# Side-chain swaps in an antibody Fv directed at an ArsR/SmtB transcription factor

The target was an ArsR/SmtB family transcription factor from Anaerolinea, or possibly one domain of it.

Target sequence: MELNLSSTRDIADLARFLQMIGNPLRLEILFCLLEQPCCVCELSSKLNHRQPCISQHLMRLRQAGLVNAKREGWKKYYFIPSPGVKKYLLCLQENWQGGLFNFLEHEKNA

Starting Fv: VH: QVQLVQSGAEMKKPGASVKVSCKASGYTFTNYYIHWVRQAPGQGLEWMGWINPKKGETNYAQKFQDWVTMTRDTSINTAYMELRLRSDDTAVYYCARGWIFTSVGAASDWGQGTLVTVSS VL: DIQMTQSPSFLSASVGDRVTITCRASQGVEFYLAWYQQKPGKAPKLLIYAADILRRGVPSRFGGSGSGTEFTLTISSLQPEDFATYYCQQSSGNGRTFGPGTKVEIK

Predicted starting complex, target first:
Amino acid sequence: MELNLSSTRDIADLARFLQMIGNPLRLEILFCLLEQPCCVCELSSKLNHRQPCISQHLMRLRQAGLVNAKREGWKKYYFIPSPGVKKYLLCLQENWQGGLFNFLEHEKNA
Amino acid sequence: QVQLVQSGAEMKKPGASVKVSCKASGYTFTNYYIHWVRQAPGQGLEWMGWINPKKGETNYAQKFQDWVTMTRDTSINTAYMELRLRSDDTAVYYCARGWIFTSVGAASDWGQGTLVTVSS
Amino acid sequence: DIQMTQSPSFLSASVGDRVTITCRASQGVEFYLAWYQQKPGKAPKLLIYAADILRRGVPSRFGGSGSGTEFTLTISSLQPEDFATYYCQQSSGNGRTFGPGTKVEIK
């Protein structure tokens, strides 16, 4: 995560980041992009959602700075530019194993 | 708690097939990729492939392409690995749970392993 | 396929020693690198993911570092329970290749 939490604005920025990723489809998009850069057609196929829906969420993620795009050949490929965001998403996945109850119980295994 | 419980040891001859099961509990089965990894006696770990239980999509290591089939039954939270056996396929076969909705990342939870012995 | 190597293949160490194991990938894998510990007859146990993030419940004497093609696992003060075989694994979505392993034994 690249947010600085040293001020009230930093807390607001963190909250906005959490609101952005707190959508099921946007989370799924981000997890696919951890694997590799993807175009809209690949995401549509992997996630079983129509391309206009995927594009809308990608635009929101791009406007928030969480994804970017680059053109390779005839297609636009989306990717997560920040290594910190990628590591946060991986950390979230590791700590969320087994759902909310398992996440809340992680300290029992210390 | 997350558990992956595998079927028991098997003794087979070359040319036969084996189907190892991996029953998952303690989490939402369809949300996590299942990886299969084997280890021949005295040897290292060898990744065989993964299955995404939600759609049944698979990805196999090149070495196992044409020899392995990975499937699942979401009604009983069970993944399967079927392998056409050759004489050098004696190994312990592990299933392991990957990460939510993605094939990247680490395998955080492992089954106990299933010894498959291939002898003529 | 991305090929992984580890060095050393084998090391002998005493309790309290600092141990360093190196893992190298044939292509860049960013930080998609994990370290596992395996004891005889047991399934592997995940220690470190994303190159340098310690899994919940793993002792703080374990540490990981590196990115791209070269990675290290360090045990800052070896304990009796740390004698095992250690594997790295790249998990960048282009296959998932294990290193050959490093066996850590009592000196």

The site was mainly helical, comprising target Phe31 and Leu34 to Gln36 together with a stretch from Pro83 to Gly98. Binder residues are marked VH or VL and numbered sequentially along each chain; unmarked residues are the target's.

Every structure and effect reported here was computed, and none was measured. Each trial was compared with the template, the best design up to that point. The first template was the starting Fv, which could not be placed reliably on the target.

## 1. VL Asp52Glu

What VL Asp52Glu did to predicted binding was weaken it. The swap lengthened an acidic CDR-L2 side chain by one methylene, but neither design had a dependable placement, so contacts could not explain the loss.

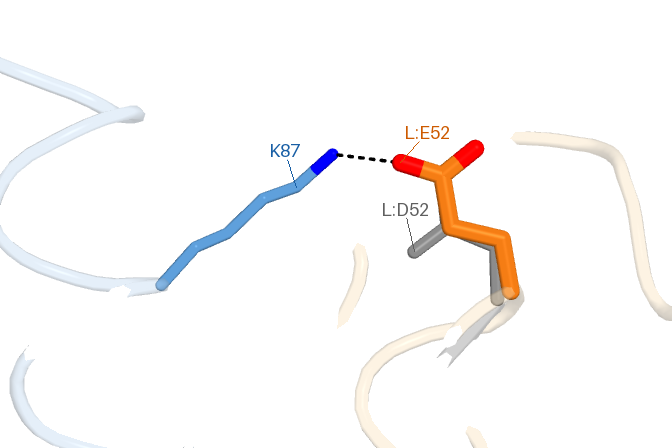
VL Asp52Glu near Lys87, with the old side chain gray, the new one orange and target residues blue. Here and below, any dashes link polar atoms that lie close in one sampled model; a bond that most other predictions lack is treated as absent in the text.

## 2. VH Ile100Leu, Ser103Tyr and Val104Tyr

The expectation for VH Ile100Leu, Ser103Tyr and Val104Tyr was weaker binding. Two aromatic rings and a shifted branch point made CDR-H3 bulkier, yet its position remained uncertain and no single swap could be blamed.

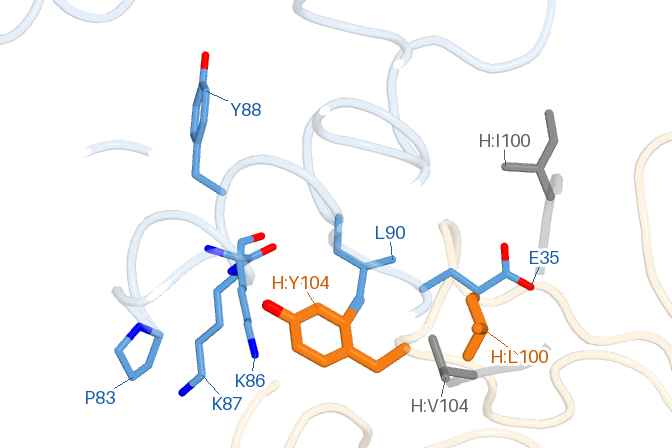
VH Val104Tyr and Ile100Leu near Glu35, Lys86, Lys87 and Leu90, with the old binder laid onto the new pose.

## 3. VL Asp52Trp

With VL Asp52Trp, the modelled interaction was undermined. A large, neutral indole replaced the CDR-L2 carboxylate. Since both glutamate and tryptophan had fared worse, a short side chain may have been preferred, though no trustworthy pose supported this inference.

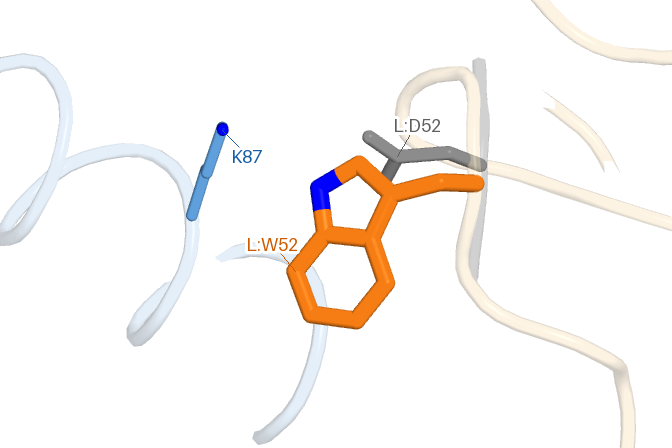
VL Asp52Trp beside Lys87.

## 4. VH Lys55Pro and Ser103Asn, VL Arg55Asn

Binding was computed for VH Lys55Pro and Ser103Asn with VL Arg55Asn, and the result was a loss relative to the template. CDR-H2 and CDR-L2 each gave up a positive charge, and CDR-H3 gained an amide. The complex remained too uncertain to interpret.

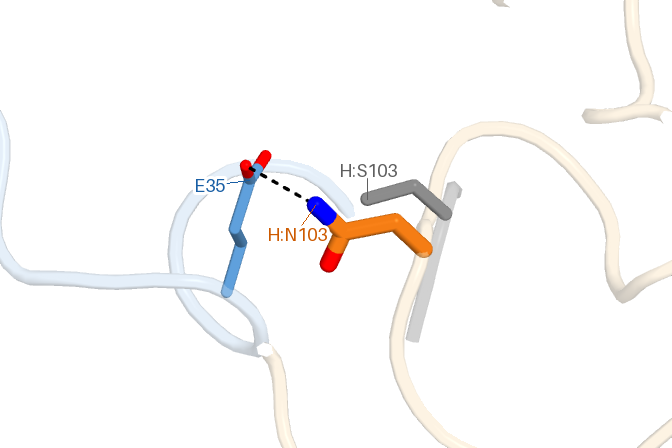
VH Ser103Asn beside Glu35.

## 5. VH Lys55Asp and Thr102Asn, VL Asp52Trp

Together, VH Lys55Asp, VH Thr102Asn and VL Asp52Trp weakened predicted binding. The tryptophan had already been unfavorable alone, so the CDR-H2 charge reversal and the CDR-H3 amide could not be judged. Again, no reliable interface emerged.

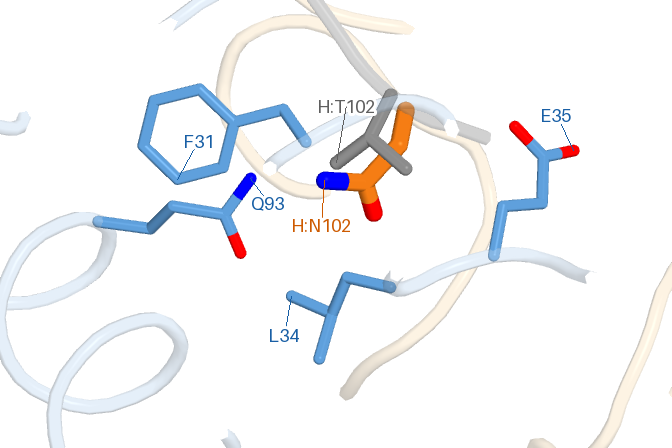
VH Thr102Asn among Phe31, Leu34, Glu35 and Gln93.

## 6. VH Tyr27Phe and Phe101Ile, VL Arg55Met

VH Tyr27Phe and Phe101Ile with VL Arg55Met were expected to leave binding about unchanged. CDR-H1 lost a hydroxyl, CDR-H3 a ring and CDR-L2 a charge. Parity between two poorly placed designs said little about whether those groups mattered.

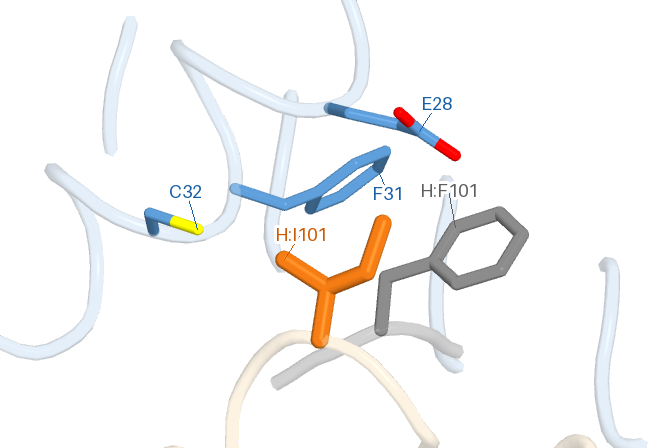
VH Phe101Ile near Glu28, Phe31 and Cys32.

## 7. VH Arg97Tyr, VL Tyr32Ile and Gly93Ala

Under VH Arg97Tyr, VL Tyr32Ile and VL Gly93Ala, the modelled interaction was essentially undisturbed. The swaps removed a charge at the base of CDR-H3, made a CDR-L1 position aliphatic and added a methyl to CDR-L3. With placement still unresolved, the starting Fv remained the template.

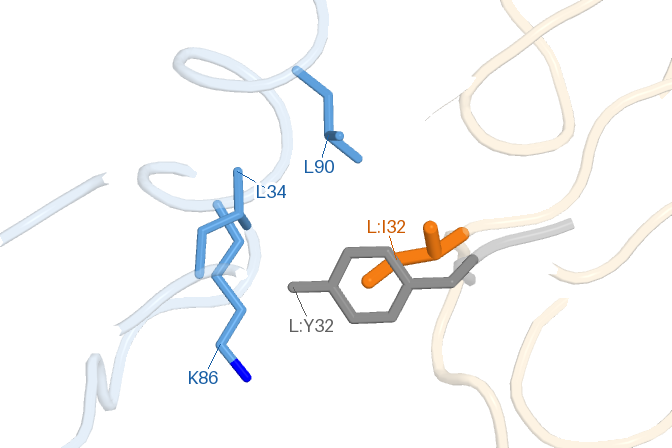
VL Tyr32Ile near Leu34, Lys86 and Leu90.

## 8. VH Ile100Ala and Ser103Tyr, VL Ser91Phe

Binding was computed for VH Ile100Ala and Ser103Tyr with VL Ser91Phe, and the result was a gain over the template. A defined interface appeared. VH Ala100 lay against Trp96 and hydrogen-bonded through its backbone to Gln93, VH Tyr103 rested on Glu35, and VL Phe91 in CDR-L3 met Leu90.

The small alanine may have let the loop approach closely, while the phenyl ring offered the leucine a nonpolar partner. No swap was isolated, however, and VH Tyr103 had also featured in the loss of trial 2. All three were carried forward.

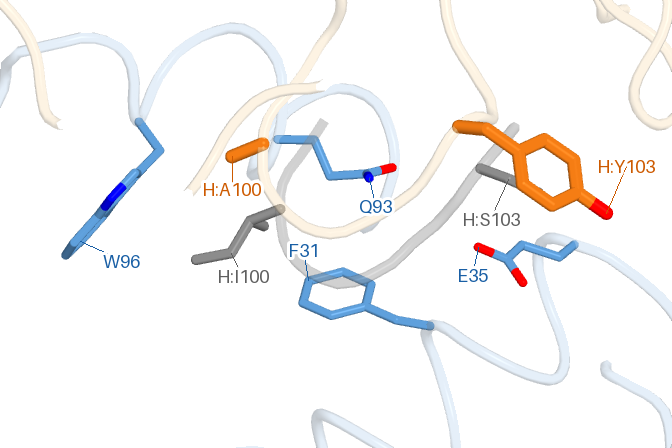
VH Ile100Ala and Ser103Tyr with Phe31, Glu35, Gln93 and Trp96.

## 9. VL Phe31Ile

What VL Phe31Ile did to predicted binding was strengthen it. In CDR-L1, the phenylalanine had spread across Pro83, Lys86, Lys87 and Leu90, whereas isoleucine met only Lys87. A smaller footprint did not itself explain the gain, although the ring may have been crowding this helix. The variant became the template.

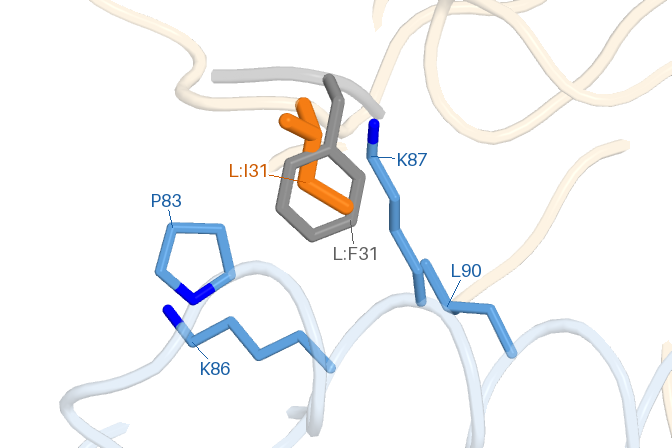
VL Phe31Ile facing Pro83, Lys86, Lys87 and Leu90.

## 10. VH Phe101Tyr and Thr102Gly, VL Glu30Asp

The expectation for VH Phe101Tyr and Thr102Gly with VL Glu30Asp was much weaker binding. VH Phe101 had lain against target Phe31 and Trp96; tyrosine lost both and made a backbone hydrogen bond to Gln93 instead. VH Thr102 had touched Phe31 and Glu35 and hydrogen-bonded to Gln93, whereas glycine only grazed Glu35.

VL Asp30 preserved the salt bridge to Lys86, but the pose shifted, and hydrogen bonds from VH Tyr32 and VH Ala100 disappeared. Losing hold of the target's aromatic residues was a plausible cause.

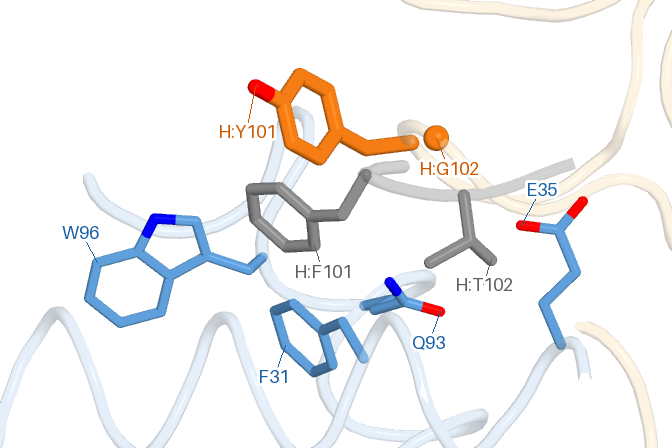
VH Phe101Tyr and Thr102Gly with Phe31, Glu35, Gln93 and Trp96.

## 11. VL Glu30Asp

With VL Glu30Asp alone, the modelled interaction was essentially undisturbed. The shorter CDR-L1 acid still paired with Lys86, which neighboring VL Ile31 now also touched. Either length evidently served, pointing to the CDR-H3 swaps as the source of the preceding loss. The template was retained.

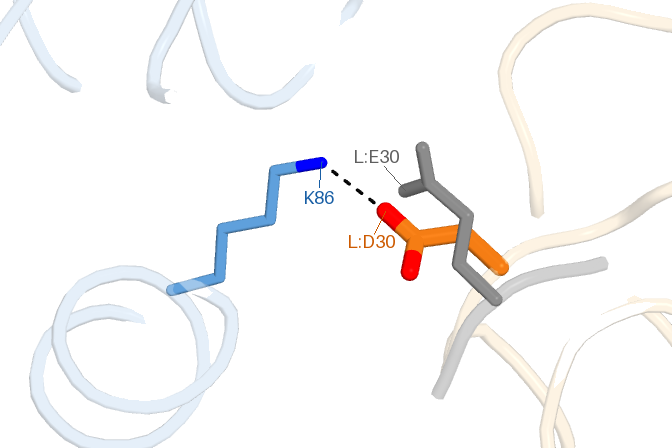
VL Glu30Asp beside Lys86.

## 12. VH Trp99Val, Phe101Leu and Thr102Ile

Binding was computed for VH Trp99Val, Phe101Leu and Thr102Ile, and it fell below that of the template. VH Trp99 had covered Leu90, Gln93 and Glu94, while valine only skimmed the surface. VH Leu101 kept Trp96 but lost Phe31. VH Ile102 kept Phe31 but lost Glu35 and, lacking a hydroxyl, the bond to Gln93. The pose also shifted, suggesting that hydrophobicity alone could not replace broad rings and a polar anchor.

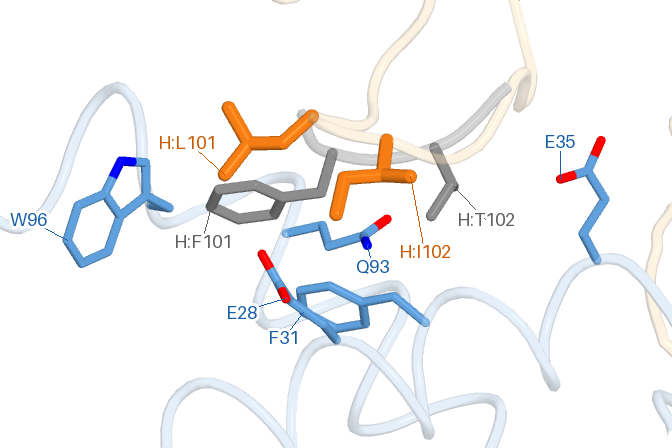
VH Thr102Ile and Phe101Leu near Phe31, Glu35, Gln93 and Trp96.

## 13. VH Trp99Leu and Val104Thr, VL Asp52Glu

In combination, VH Trp99Leu, VH Val104Thr and VL Asp52Glu weakened predicted binding. Leucine merely brushed Leu90 and Glu94, and the contacts of VH Ala100 with Trp96 and VL Phe91 with Leu90 lapsed. VH Thr104 stayed against Glu35 and added a backbone hydrogen bond, while VL Glu52 kept the salt bridge to Lys87. Thinner coverage at VH 99 was a likely contributor, although the glutamate had also been unfavorable in trial 1.

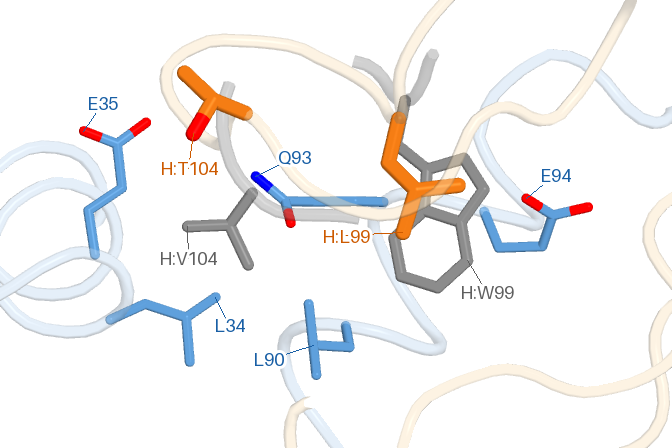
VH Trp99Leu and Val104Thr with Leu34, Glu35, Leu90, Gln93 and Glu94.

## 14. VH Phe101Tyr, VL Glu30Tyr and Ala50Tyr

VH Phe101Tyr with VL Glu30Tyr and Ala50Tyr was expected to weaken binding greatly, and the variant could no longer be placed reliably. The swaps added a hydroxyl to the ring that had met Phe31 and Trp96, removed the acid paired with Lys86, and enlarged a CDR-L2 residue lying just within reach of Lys87 and Leu90. Any could have contributed, though VH Tyr101 had now accompanied two large losses.

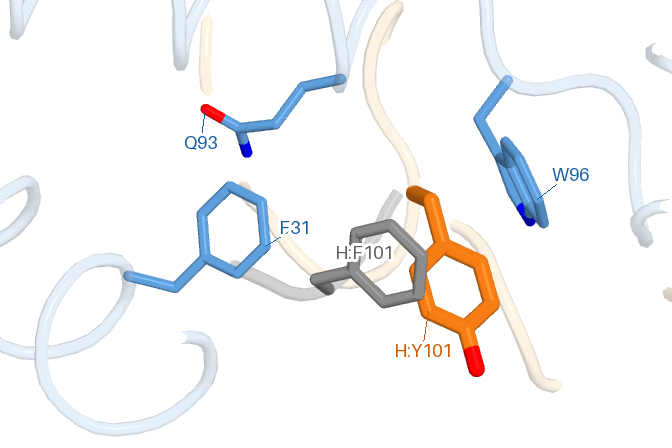
VH Phe101Tyr near Phe31, Gln93 and Trp96, with the variant laid onto the earlier design's pose.

## 15. VH Phe101Ile, VL Ile53Glu and Arg56Tyr

With VH Phe101Ile, VL Ile53Glu and VL Arg56Tyr, the modelled interaction was undermined. VH Ile101 made no persistent contact, leaving Phe31 and Trp96 without their aromatic partner. In CDR-L2, VL Glu53 stayed against Lys87 and reached Cys91 but formed no salt bridge, while VL Tyr56 lost the arginine's faint contacts with Asn95 and Glu107. New VH contacts with Gln97 apparently did not compensate.

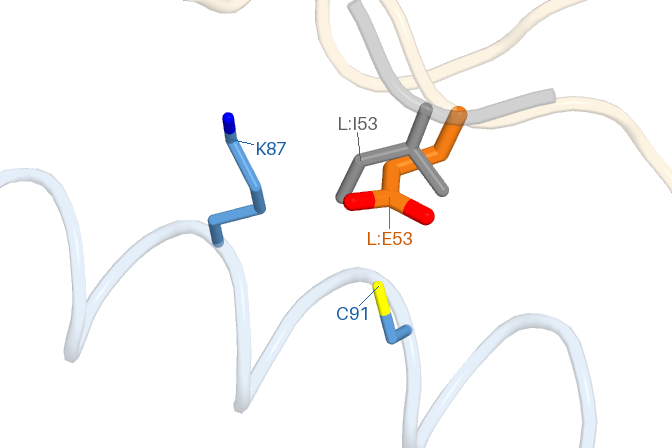
VL Ile53Glu beside Lys87 and Cys91.

## 16. VH Tyr32Arg and Val104Tyr, VL Ile31Met

Binding was computed for VH Tyr32Arg and Val104Tyr with VL Ile31Met, and the result was a large loss relative to the template. In CDR-H1, VH Tyr32 had hydrogen-bonded to the backbone of Trp96 and Gly98; arginine made only glancing contact nearby. VH Tyr104 added Leu34 to its Glu35 contact, and VL Met31 regained the broad footprint of the original phenylalanine. Yet VH Ala100 lost its bond to Gln93 and VL Phe91 left Leu90, so the added bulk may have unseated neighboring residues.

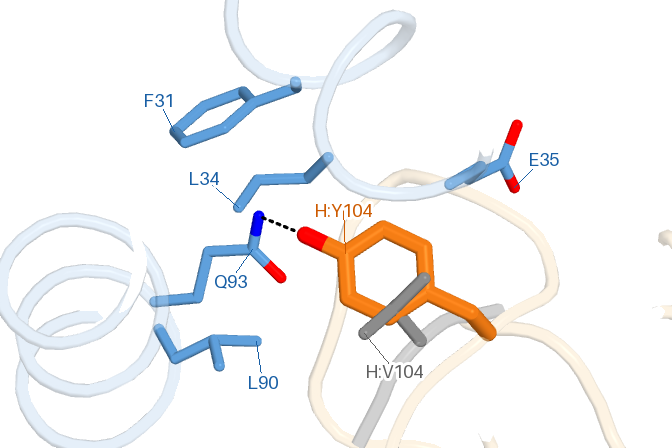
VH Val104Tyr among Phe31, Leu34, Glu35, Leu90 and Gln93.

## 17. VH Tyr103Thr and Val104Asn, VL Asp52Gln

What VH Tyr103Thr, VH Val104Asn and VL Asp52Gln did to predicted binding was weaken it. Both new CDR-H3 residues still touched Glu35, the threonine hydrogen-bonding to it and the asparagine to the backbone of Leu34. Neutral VL Gln52 touched Lys87 without the salt bridge, and VH Ala100 and VL Phe91 lost their target contacts. The new hydrogen bonds seemingly could not repay the lost charge pairing and nonpolar burial.

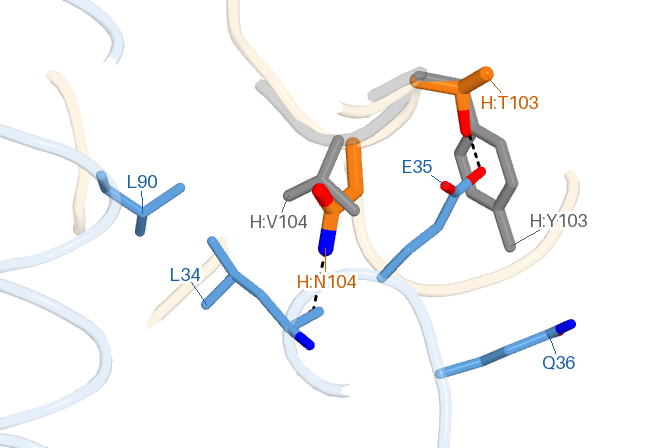
VH Val104Asn and Tyr103Thr near Leu34, Glu35, Gln36 and Leu90.

## 18. VH Trp99Phe, VL Glu30Asp and Ser92Tyr

The expectation for VH Trp99Phe with VL Glu30Asp and Ser92Tyr was stronger binding. Unlike valine or leucine, phenylalanine preserved contact with Leu90, Gln93 and Glu94. VL Asp30 kept its salt bridge, while VL Tyr92 in CDR-L3 made no lasting contact where serine had grazed Glu35.

VH Tyr32 lost its bond to the Trp96 backbone, but VH Ala100 settled against Gln93, VH Val104 against Leu34, and framework VL Tyr49 against Leu90. The smaller ring may have allowed closer seating, although an indirect effect of VL Tyr92 could not be excluded. All three swaps were kept.

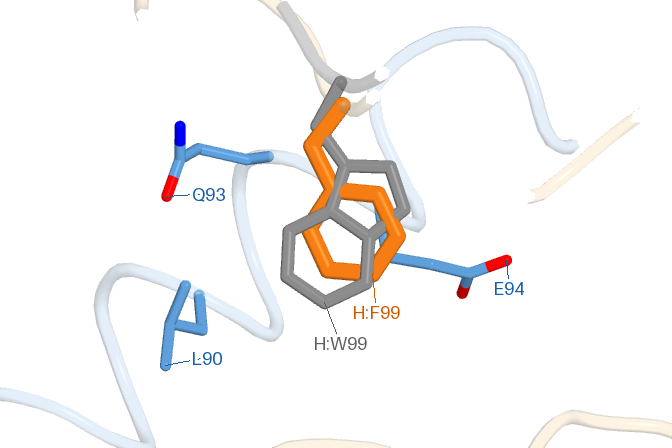
VH Trp99Phe against Leu90, Gln93 and Glu94.

## The final design and what the target favored

The best design was that of trial 18, carrying VH Trp99Phe, Ile100Ala and Ser103Tyr, and VL Glu30Asp, Phe31Ile, Ser91Phe and Ser92Tyr. Its predicted binding was far better than that of the starting Fv, and its interface was modelled with moderate confidence.

Final Fv: VH: QVQLVQSGAEMKKPGASVKVSCKASGYTFTNYYIHWVRQAPGQGLEWMGWINPKKGETNYAQKFQDWVTMTRDTSINTAYMELRLRSDDTAVYYCARGFAFTYVGAASDWGQGTLVTVSS VL: DIQMTQSPSFLSASVGDRVTITCRASQGVDIYLAWYQQKPGKAPKLLIYAADILRRGVPSRFGGSGSGTEFTLTISSLQPEDFATYYCQQFYGNGRTFGPGTKVEIK

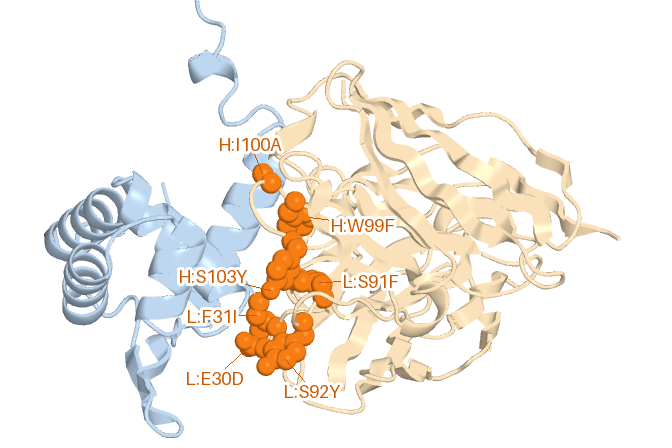
The final complex, with the target pale blue, the binder pale orange and side chains differing from the start as orange spheres.

The predictions favored an interface centered on CDR-H3: an aromatic ring at VH 99 over Leu90, Gln93 and Glu94, a small residue at VH 100, and phenylalanine at VH 101 against Phe31 and Trp96. Threonine at VH 102 supplied a hydrogen bond to Gln93, and VH Tyr103 and Val104 covered Glu35. VH Tyr27 and Tyr32 held Gln97, while VL Tyr32, Tyr49 and Phe91 gathered around Leu90.

Around this core, the modelled interface paired opposite charges, with acids at VL 30 and VL 52 for Lys86 and Lys87, and VL Arg55 and Arg56 for Glu94. Either acid served at VL 30, whereas aspartate was preferred at VL 52 and isoleucine over phenylalanine at VL 31.

Most other preferences were inferred from combined swaps and were less certain. With that caveat, the predictions favored avoiding aliphatic residues at VH 99, replacement of VH Phe101 or Thr102, loss of the VL acids, and bulk at VH 104 or VL 31 that added contacts without improving the fit.